The target was an ArsR family transcriptional regulator from Candidatus Bathyarchaeota, possibly just one domain of it.

Target sequence: MSKVWKPTPLQHRIIEILNASNGSCEEPNLLRILKKEGRDISVNDLNKVLLQLEIQGYITVYTVGKGKRKIELKRKT

Starting nanobody, numbered sequentially along the chain: QVQLVESGGGLVQAGGSLRLSCTASGRTSSIDAMAWFRQAPGKEREFLATVIFSDDSTYYMDSVKGRFTISRDKGKNTVYLQMDSLKPEDTAVYYCTALTRGYRVTRYWGQGTQVTVSS

Every structure and binding effect below is a computed estimate, presumably reasonable but not measured.

## Step 1: positions 55 and 59

With D to L at binder position 55 and Y to L at 59, the predicted grip on the target was far looser than that of the parent, the best design so far. In the parent's CDR2, D55 formed a salt bridge with target K48, while Y59 hydrogen-bonded to target Q11 and lay against Q11 and Q56. Leucine can supply neither polar interaction, and the variant found no reliable pose. The parent stayed.

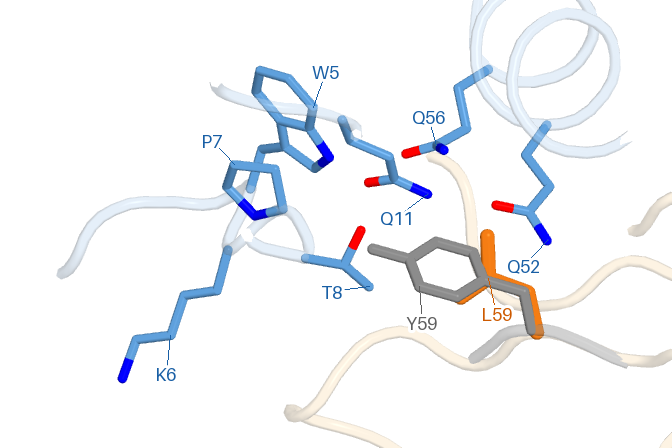
Y to L at 59, laid onto the parent's pose near target Q11 and Q56, with the old side chain gray, the new one orange and target residues blue. Only one of the repeated predictions is pictured each time, with dashes for its possible hydrogen bonds; only those that persist from model to model count as bonds in the text.

## Step 2: positions 35 and 59

Once A to V at 35 and Y to N at 59 were in place, the binder was predicted to bind much more loosely. A35 in CDR1 had touched target I55, perhaps with little room for a branched side chain. Asparagine at 59 remained polar but lacked the ring's reach. The complex was too uncertain to separate these effects, and both were dropped.

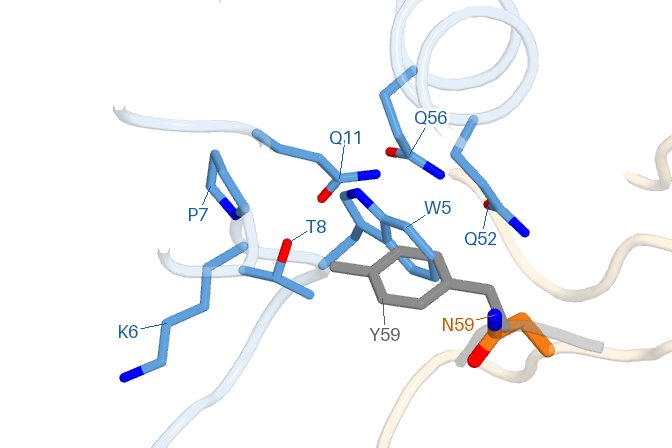
Y to N at 59, with target Q11, Q52 and Q56.

## Step 3: positions 57 and 103

S to L at 57 with Y to M at 103 was flagged as probably looser than the parent in the prediction. Binder S57 had only grazed target K48, and Y103 in CDR3 had bonded backbone to backbone with target T63. Methionine could in principle keep that bond, so the old contacts did not explain the loss. No dependable pose emerged, and the parent stayed.

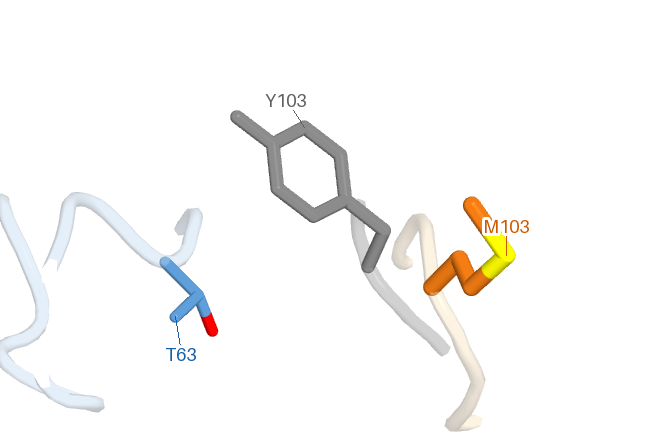
Y to M at 103, laid onto the parent's pose beside target T63.

## Step 4: positions 99 and 107

Carrying L to S at 99 and R to Y at 107, the modelled complex appeared far less stable. Both sites lay in CDR3. L99 had covered target E54 and I55, and R107 had hydrogen-bonded to the backbone of those same helix residues. Serine offers little nonpolar surface and tyrosine fewer donors, so this patch may have been weakened twice over. The binder could not be placed with confidence, and neither replacement was kept.

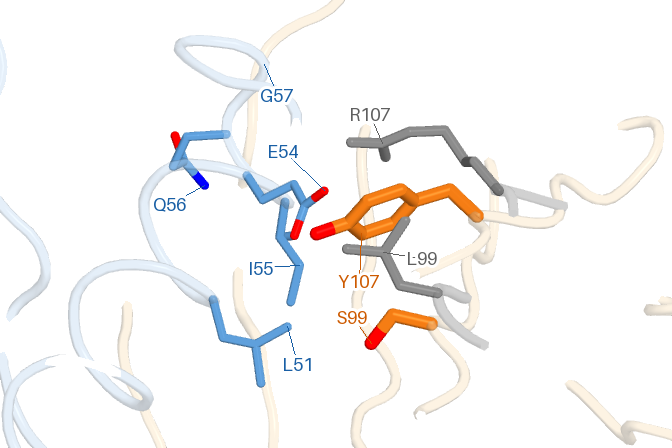
L to S at 99 and R to Y at 107, with target L51, E54 and I55.

## Step 5: positions 55 and 104

With D to N at 55 and R to F at 104, the computed grip was much looser than before. Asparagine has aspartate's shape without the charge that paired with target K48. Binder R104 had rested on target Y62, and whether a ring could do the same was unclear, since the pose was unresolved. The parent stood.

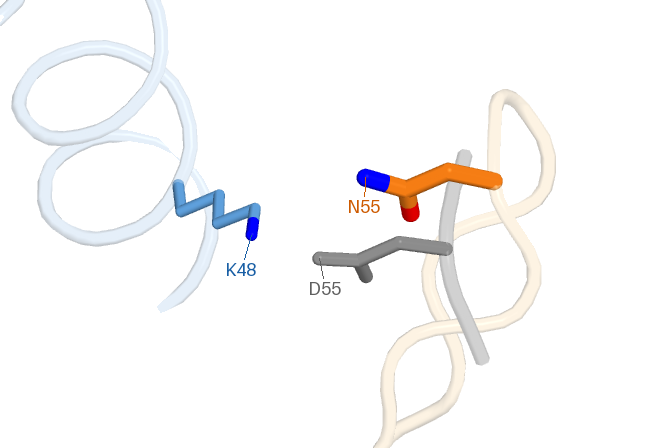
D to N at 55, with target K48.

## Step 6: positions 97 and 105

After T to R at 97 and V to I at 105, the binder was predicted to bind about as before. In CDR3, R97 kept threonine's contact with target I55 and added a hydrogen bond to its backbone, while I105 sat against target E54 as valine had. However, binder R107 lost its bonds to the E54 and I55 backbone and came near the like-charged target K74, and binder F37 left target Q56. Gains and losses seemed to cancel, and the parent was retained.

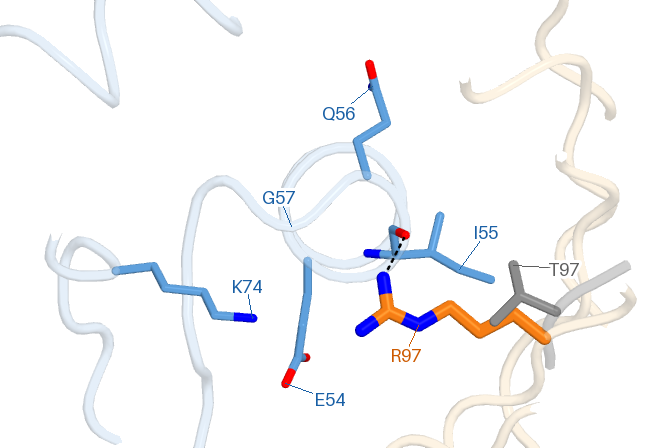
T to R at 97, with target E54, I55 and K74.

## Step 7: positions 55 and 105

D to V at 55 with V to I at 105 was flagged as probably far looser in the model, and no trustworthy pose was found. Binder I105 had been tolerated in step 6, though with a different partner. Suspicion therefore fell mainly on valine at 55, which could not form the salt bridge to target K48. The pair was discarded.

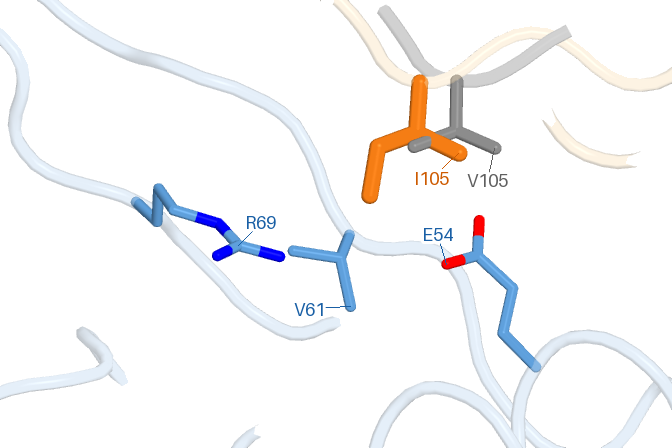
V to I at 105, with target E54, V61 and R69.

## Step 8: positions 97 and 107

Carrying T to L at 97 and R to Y at 107, the predicted complex appeared less stable. Binder L97 lost threonine's steady contact with target I55. Y107 lay against target E54 and bonded to its backbone, but gave up arginine's hold on I55. Binder F37 also left target Q56. A new salt bridge from binder R101 to E54 apparently did not compensate, and the parent stayed.

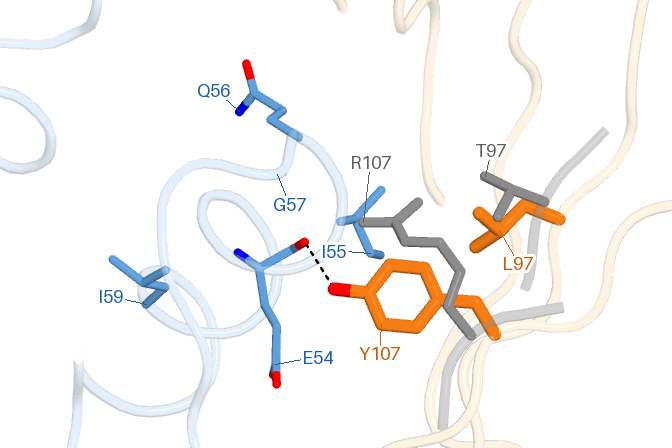
T to L at 97 and R to Y at 107, with target E54, I55 and Q56.

## Step 9: positions 52 and 99

With I to L at 52 and L to F at 99, the expected grip was looser than before. Binder I52 in CDR2 had met target L51, and L99 had met E54 and I55 along the same helix. Both replacements stayed hydrophobic, which suggested that shape mattered at one site or both, although the uncertain pose could not show where. Neither was carried forward.

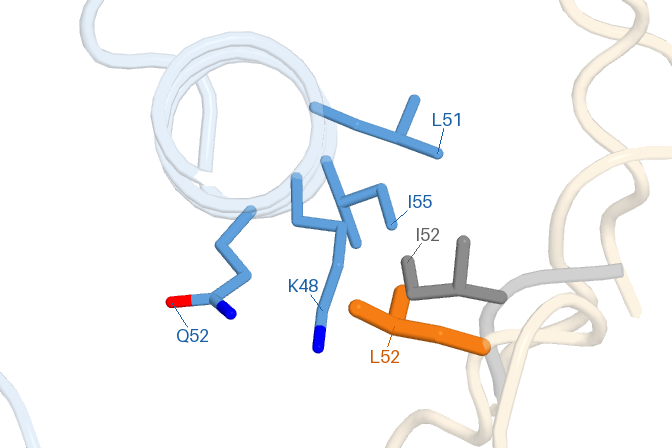
I to L at 52, with target K48, L51, Q52 and I55.

## Step 10: positions 33 and 103

Once A to L at 33 and Y to N at 103 were introduced, the binder was predicted to bind far more loosely. A33 in CDR1 had just brushed target I55, and leucine may have crowded that spot. Asparagine could still offer the backbone that Y103 presented to target T63, but might have changed the loop's shape. With no credible pose, both ideas remained guesses, and the parent stood.

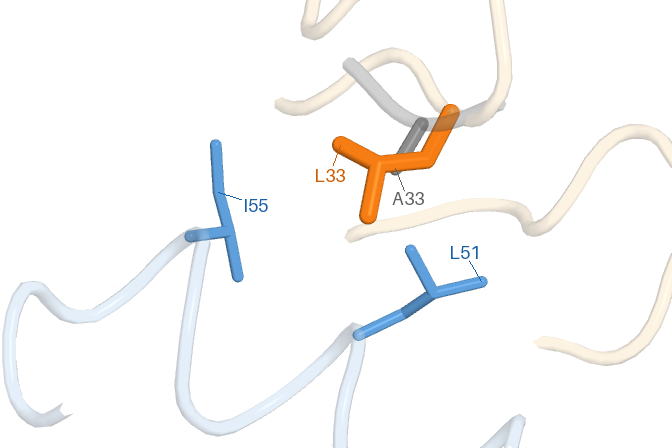
A to L at 33, with target L51 and I55.

## Step 11: positions 59 and 99

Y to D at 59 with L to I at 99 was flagged as probably looser in the prediction. Binder I99 still covered target E54 and I55. The short D59, however, lost tyrosine's hydrogen bond and packing with target Q11 and scarcely reached Q56. That made position 59 the likelier cause, and the pair was dropped.

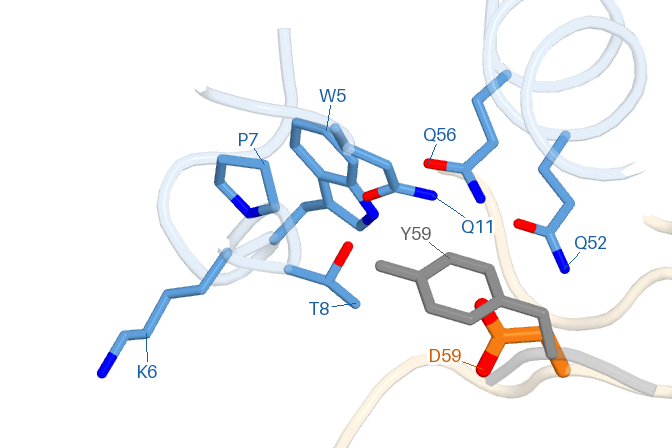
Y to D at 59, with target Q11, Q52 and Q56.

## Step 12: positions 52 and 102

Carrying I to F at 52 and G to Y at 102, the modelled complex appeared more stable. Where isoleucine had reached only target L51, the broader ring of F52 spread across K48, L51 and Q52. Binder framework residue F37 moved from target Q56 to I55, and F47 gained Q52 and I55, while binder Y59 stopped packing against Q11 and T97 against I55.

Position 102 in CDR3 had no lasting target contact before or after. The wider coverage of the helix was a plausible explanation, but tyrosine could also have stiffened the loop. This variant became the parent.

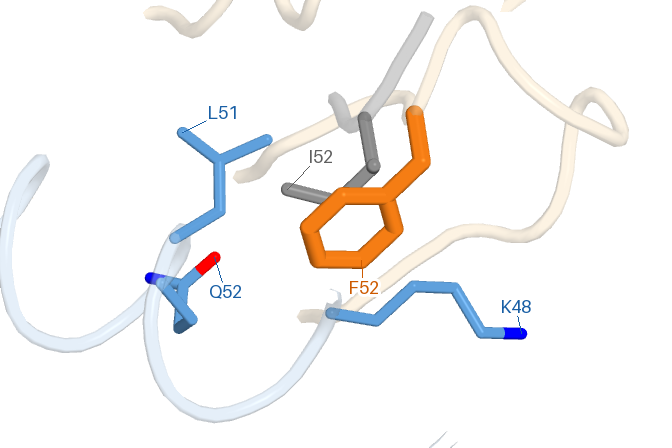
I to F at 52, with target K48, L51 and Q52.

## Step 13: positions 59 and 107

With Y to F at 59 and R to G at 107, the predicted grip was far looser than the new parent's. Binder F59 kept tyrosine's contact with target Q52 and added W5, but G107 lost all of arginine's hold on target E54 and I55. The pose shifted, pulling binder F47 and T50 off Q52 and breaking the salt bridge from binder R101 to E54. Losing the anchor at 107 seemed the likelier cause, and neither replacement was kept.

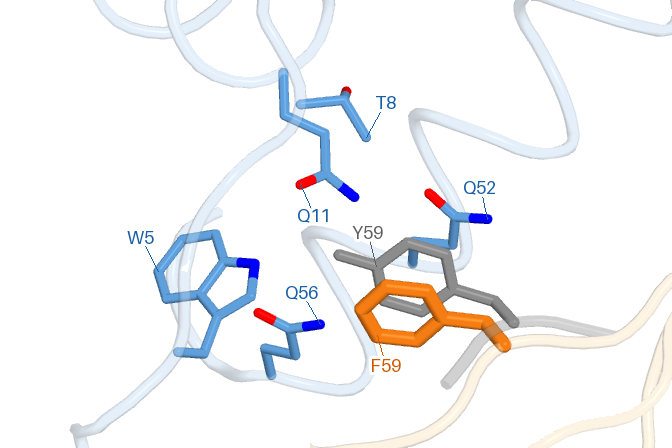
Y to F at 59, with target W5, Q52 and Q56.

## Step 14: positions 55 and 101

After D to E at 55 and R to S at 101, the binder was computed to bind much more loosely, with no settled pose. Glutamate kept the charge facing target K48 but lengthened its reach. Serine in CDR3 removed the salt bridge to target E54, along with an unfavorable approach to target R69. Either the altered geometry or the missing bridge could have been responsible. The parent stayed.

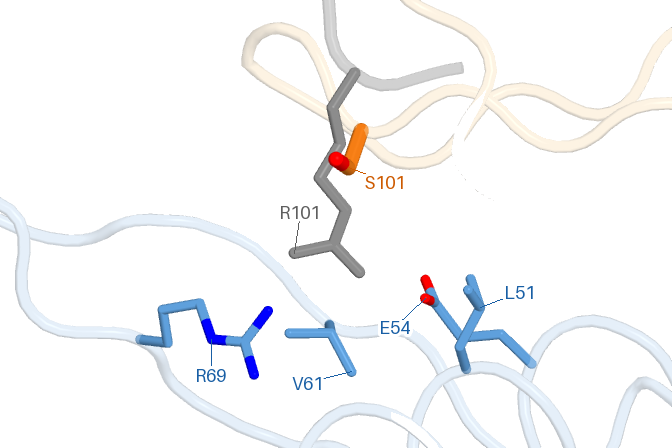
R to S at 101, laid onto the parent's pose near target E54, V61 and R69.

## Step 15: positions 57 and 99

S to W at 57 with L to R at 99 was flagged as probably far looser in the model. Binder W57 traded serine's hydrogen bond to target K48 for packing against K48 and Q52. R99 kept target L51 and formed a salt bridge with E54, but left I55 and approached the positive target R69. As the pose moved, binder R107 also paired with E54, while D32, F37 and F47 lost contacts along the helix. New charge pairs apparently could not replace the close fit, and the variant was set aside.

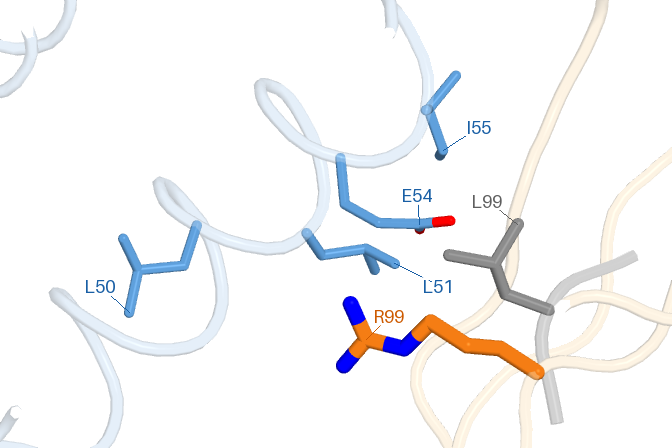
L to R at 99, with target L51, E54 and I55.

## Step 16: positions 50 and 54

Carrying T to V at 50 and S to G at 54, the computed complex appeared far less stable. In CDR2, T50 had hydrogen-bonded to target Q52 while touching I55, and valine matches its shape but lacks the hydroxyl. Binder S54 had only skimmed target K48, though glycine may have loosened the loop. The pose was indeterminate, and the parent stood.

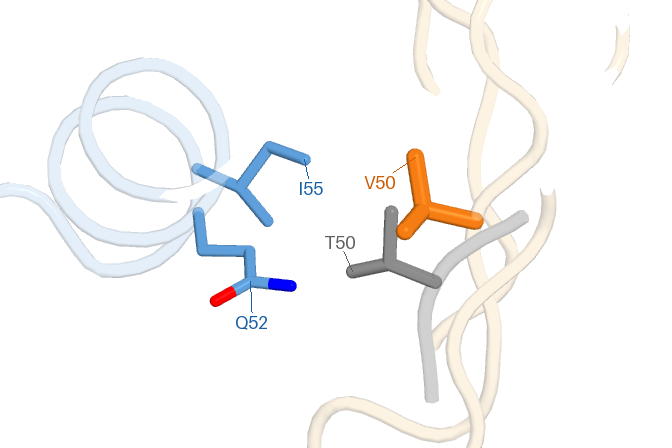
T to V at 50, with target Q52 and I55.

## Step 17: positions 52 and 99

With F to D at 52 and L to V at 99, the predicted grip was much looser. Aspartate put a charge where the ring had covered target K48, L51 and Q52, and valine shortened the side chain lying over L51, E54 and I55. Both removed nonpolar surface from the helix face, which may explain why no convincing pose was found. Both were dropped.

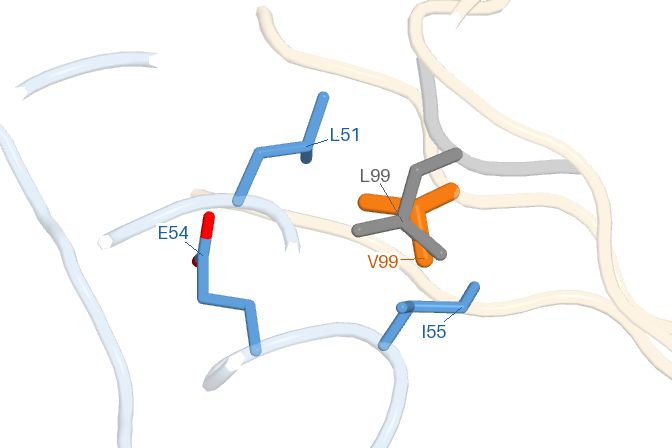
L to V at 99, with target L51, E54 and I55.

## Step 18: positions 52 and 107

Once F to H at 52 and R to F at 107 were made, the binder was expected to bind far more loosely. Histidine offered a smaller, more polar ring to target L51. Phenylalanine had no side-chain donors for the backbone of target E54 and I55. The docking was too doubtful to apportion the loss, and the parent stayed.

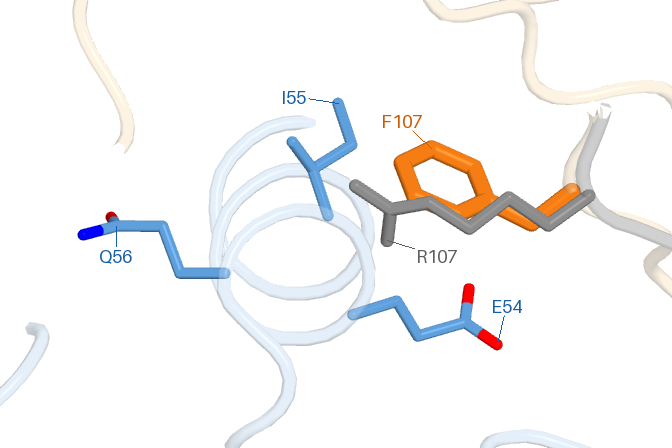
R to F at 107, laid onto the parent's pose beside target E54, I55 and Q56.

## Step 19: positions 32 and 105

D to Q at 32 with V to T at 105 was flagged as probably tighter than the parent in the prediction. Q32 in CDR1 touched target L51 as aspartate had, now without a charge. T105 kept valine's packing against target E54 and added a hydrogen bond to it. It also bonded to the backbone of target V61, through both its side chain and its own backbone.

In the framework, F47 gained target W5 and E46 gained target K3, although binder R38 came near that same positive lysine. Threonine's hydroxyl plausibly tied CDR3 to both helix and strand, but its share could not be separated from that of Q32. Both were kept.

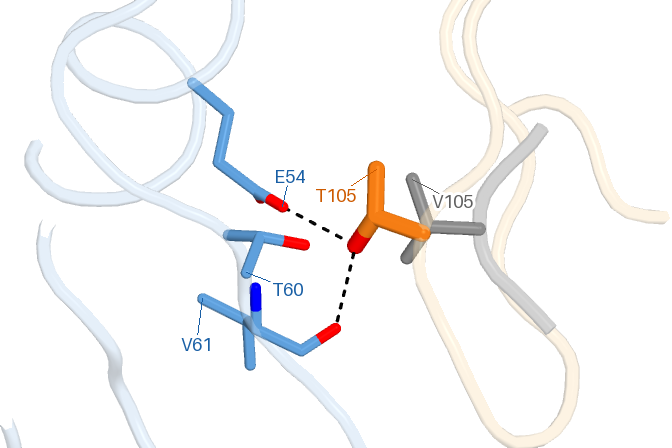
V to T at 105, with target E54, T60 and V61.

## The final design

The best design overall came from step 19 and carried D to Q at 32, I to F at 52, G to Y at 102 and V to T at 105. It was predicted to bind far better than the start, with moderate confidence in the modelled interface.

Final sequence: QVQLVESGGGLVQAGGSLRLSCTASGRTSSIQAMAWFRQAPGKEREFLATVFFSDDSTYYMDSVKGRFTISRDKGKNTVYLQMDSLKPEDTAVYYCTALTRYYRTTRYWGQGTQVTVSS

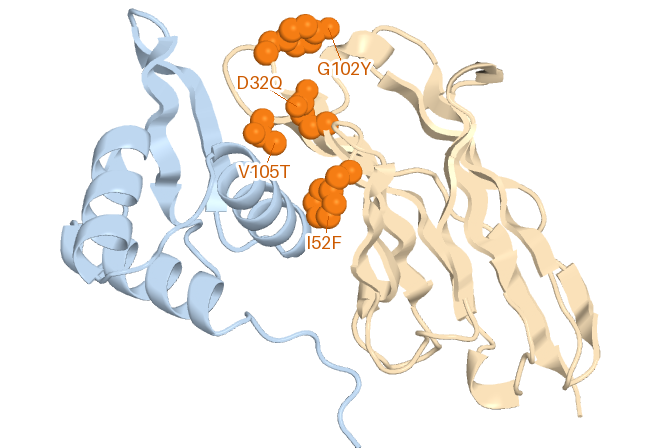
The whole final complex, with the target pale blue, the binder pale orange and side chains that differ from the start as orange spheres.

## What the predictions favored

The predictions favored close, largely nonpolar coverage of the target helix from K48 to Q56. An aromatic F at binder position 52 lay over target K48 and L51, while binder A35, F37, F47 and L99 surrounded target I55. Binder F47, Y59 and M61 extended the interface to target W5.

Around that core, they favored precisely placed polar groups: binder D55 and S57 for target K48, the hydroxyl of binder T50 for target Q52, binder R101 for target E54, and binder R107 for the backbone of E54 and I55. Along the target strand, binder T105 bonded to V61, R104 rested on Y62, and the backbone of Y103 paired with T63.

Because replacements came in pairs, the warnings for single positions remained inferences. The predictions argued against replacing binder D55, Y59, L99 or R107, putting a smaller polar residue at 52, or adding bulk at 33, 35 or 57. They also disfavored trading coverage of target I55 for extra salt bridges.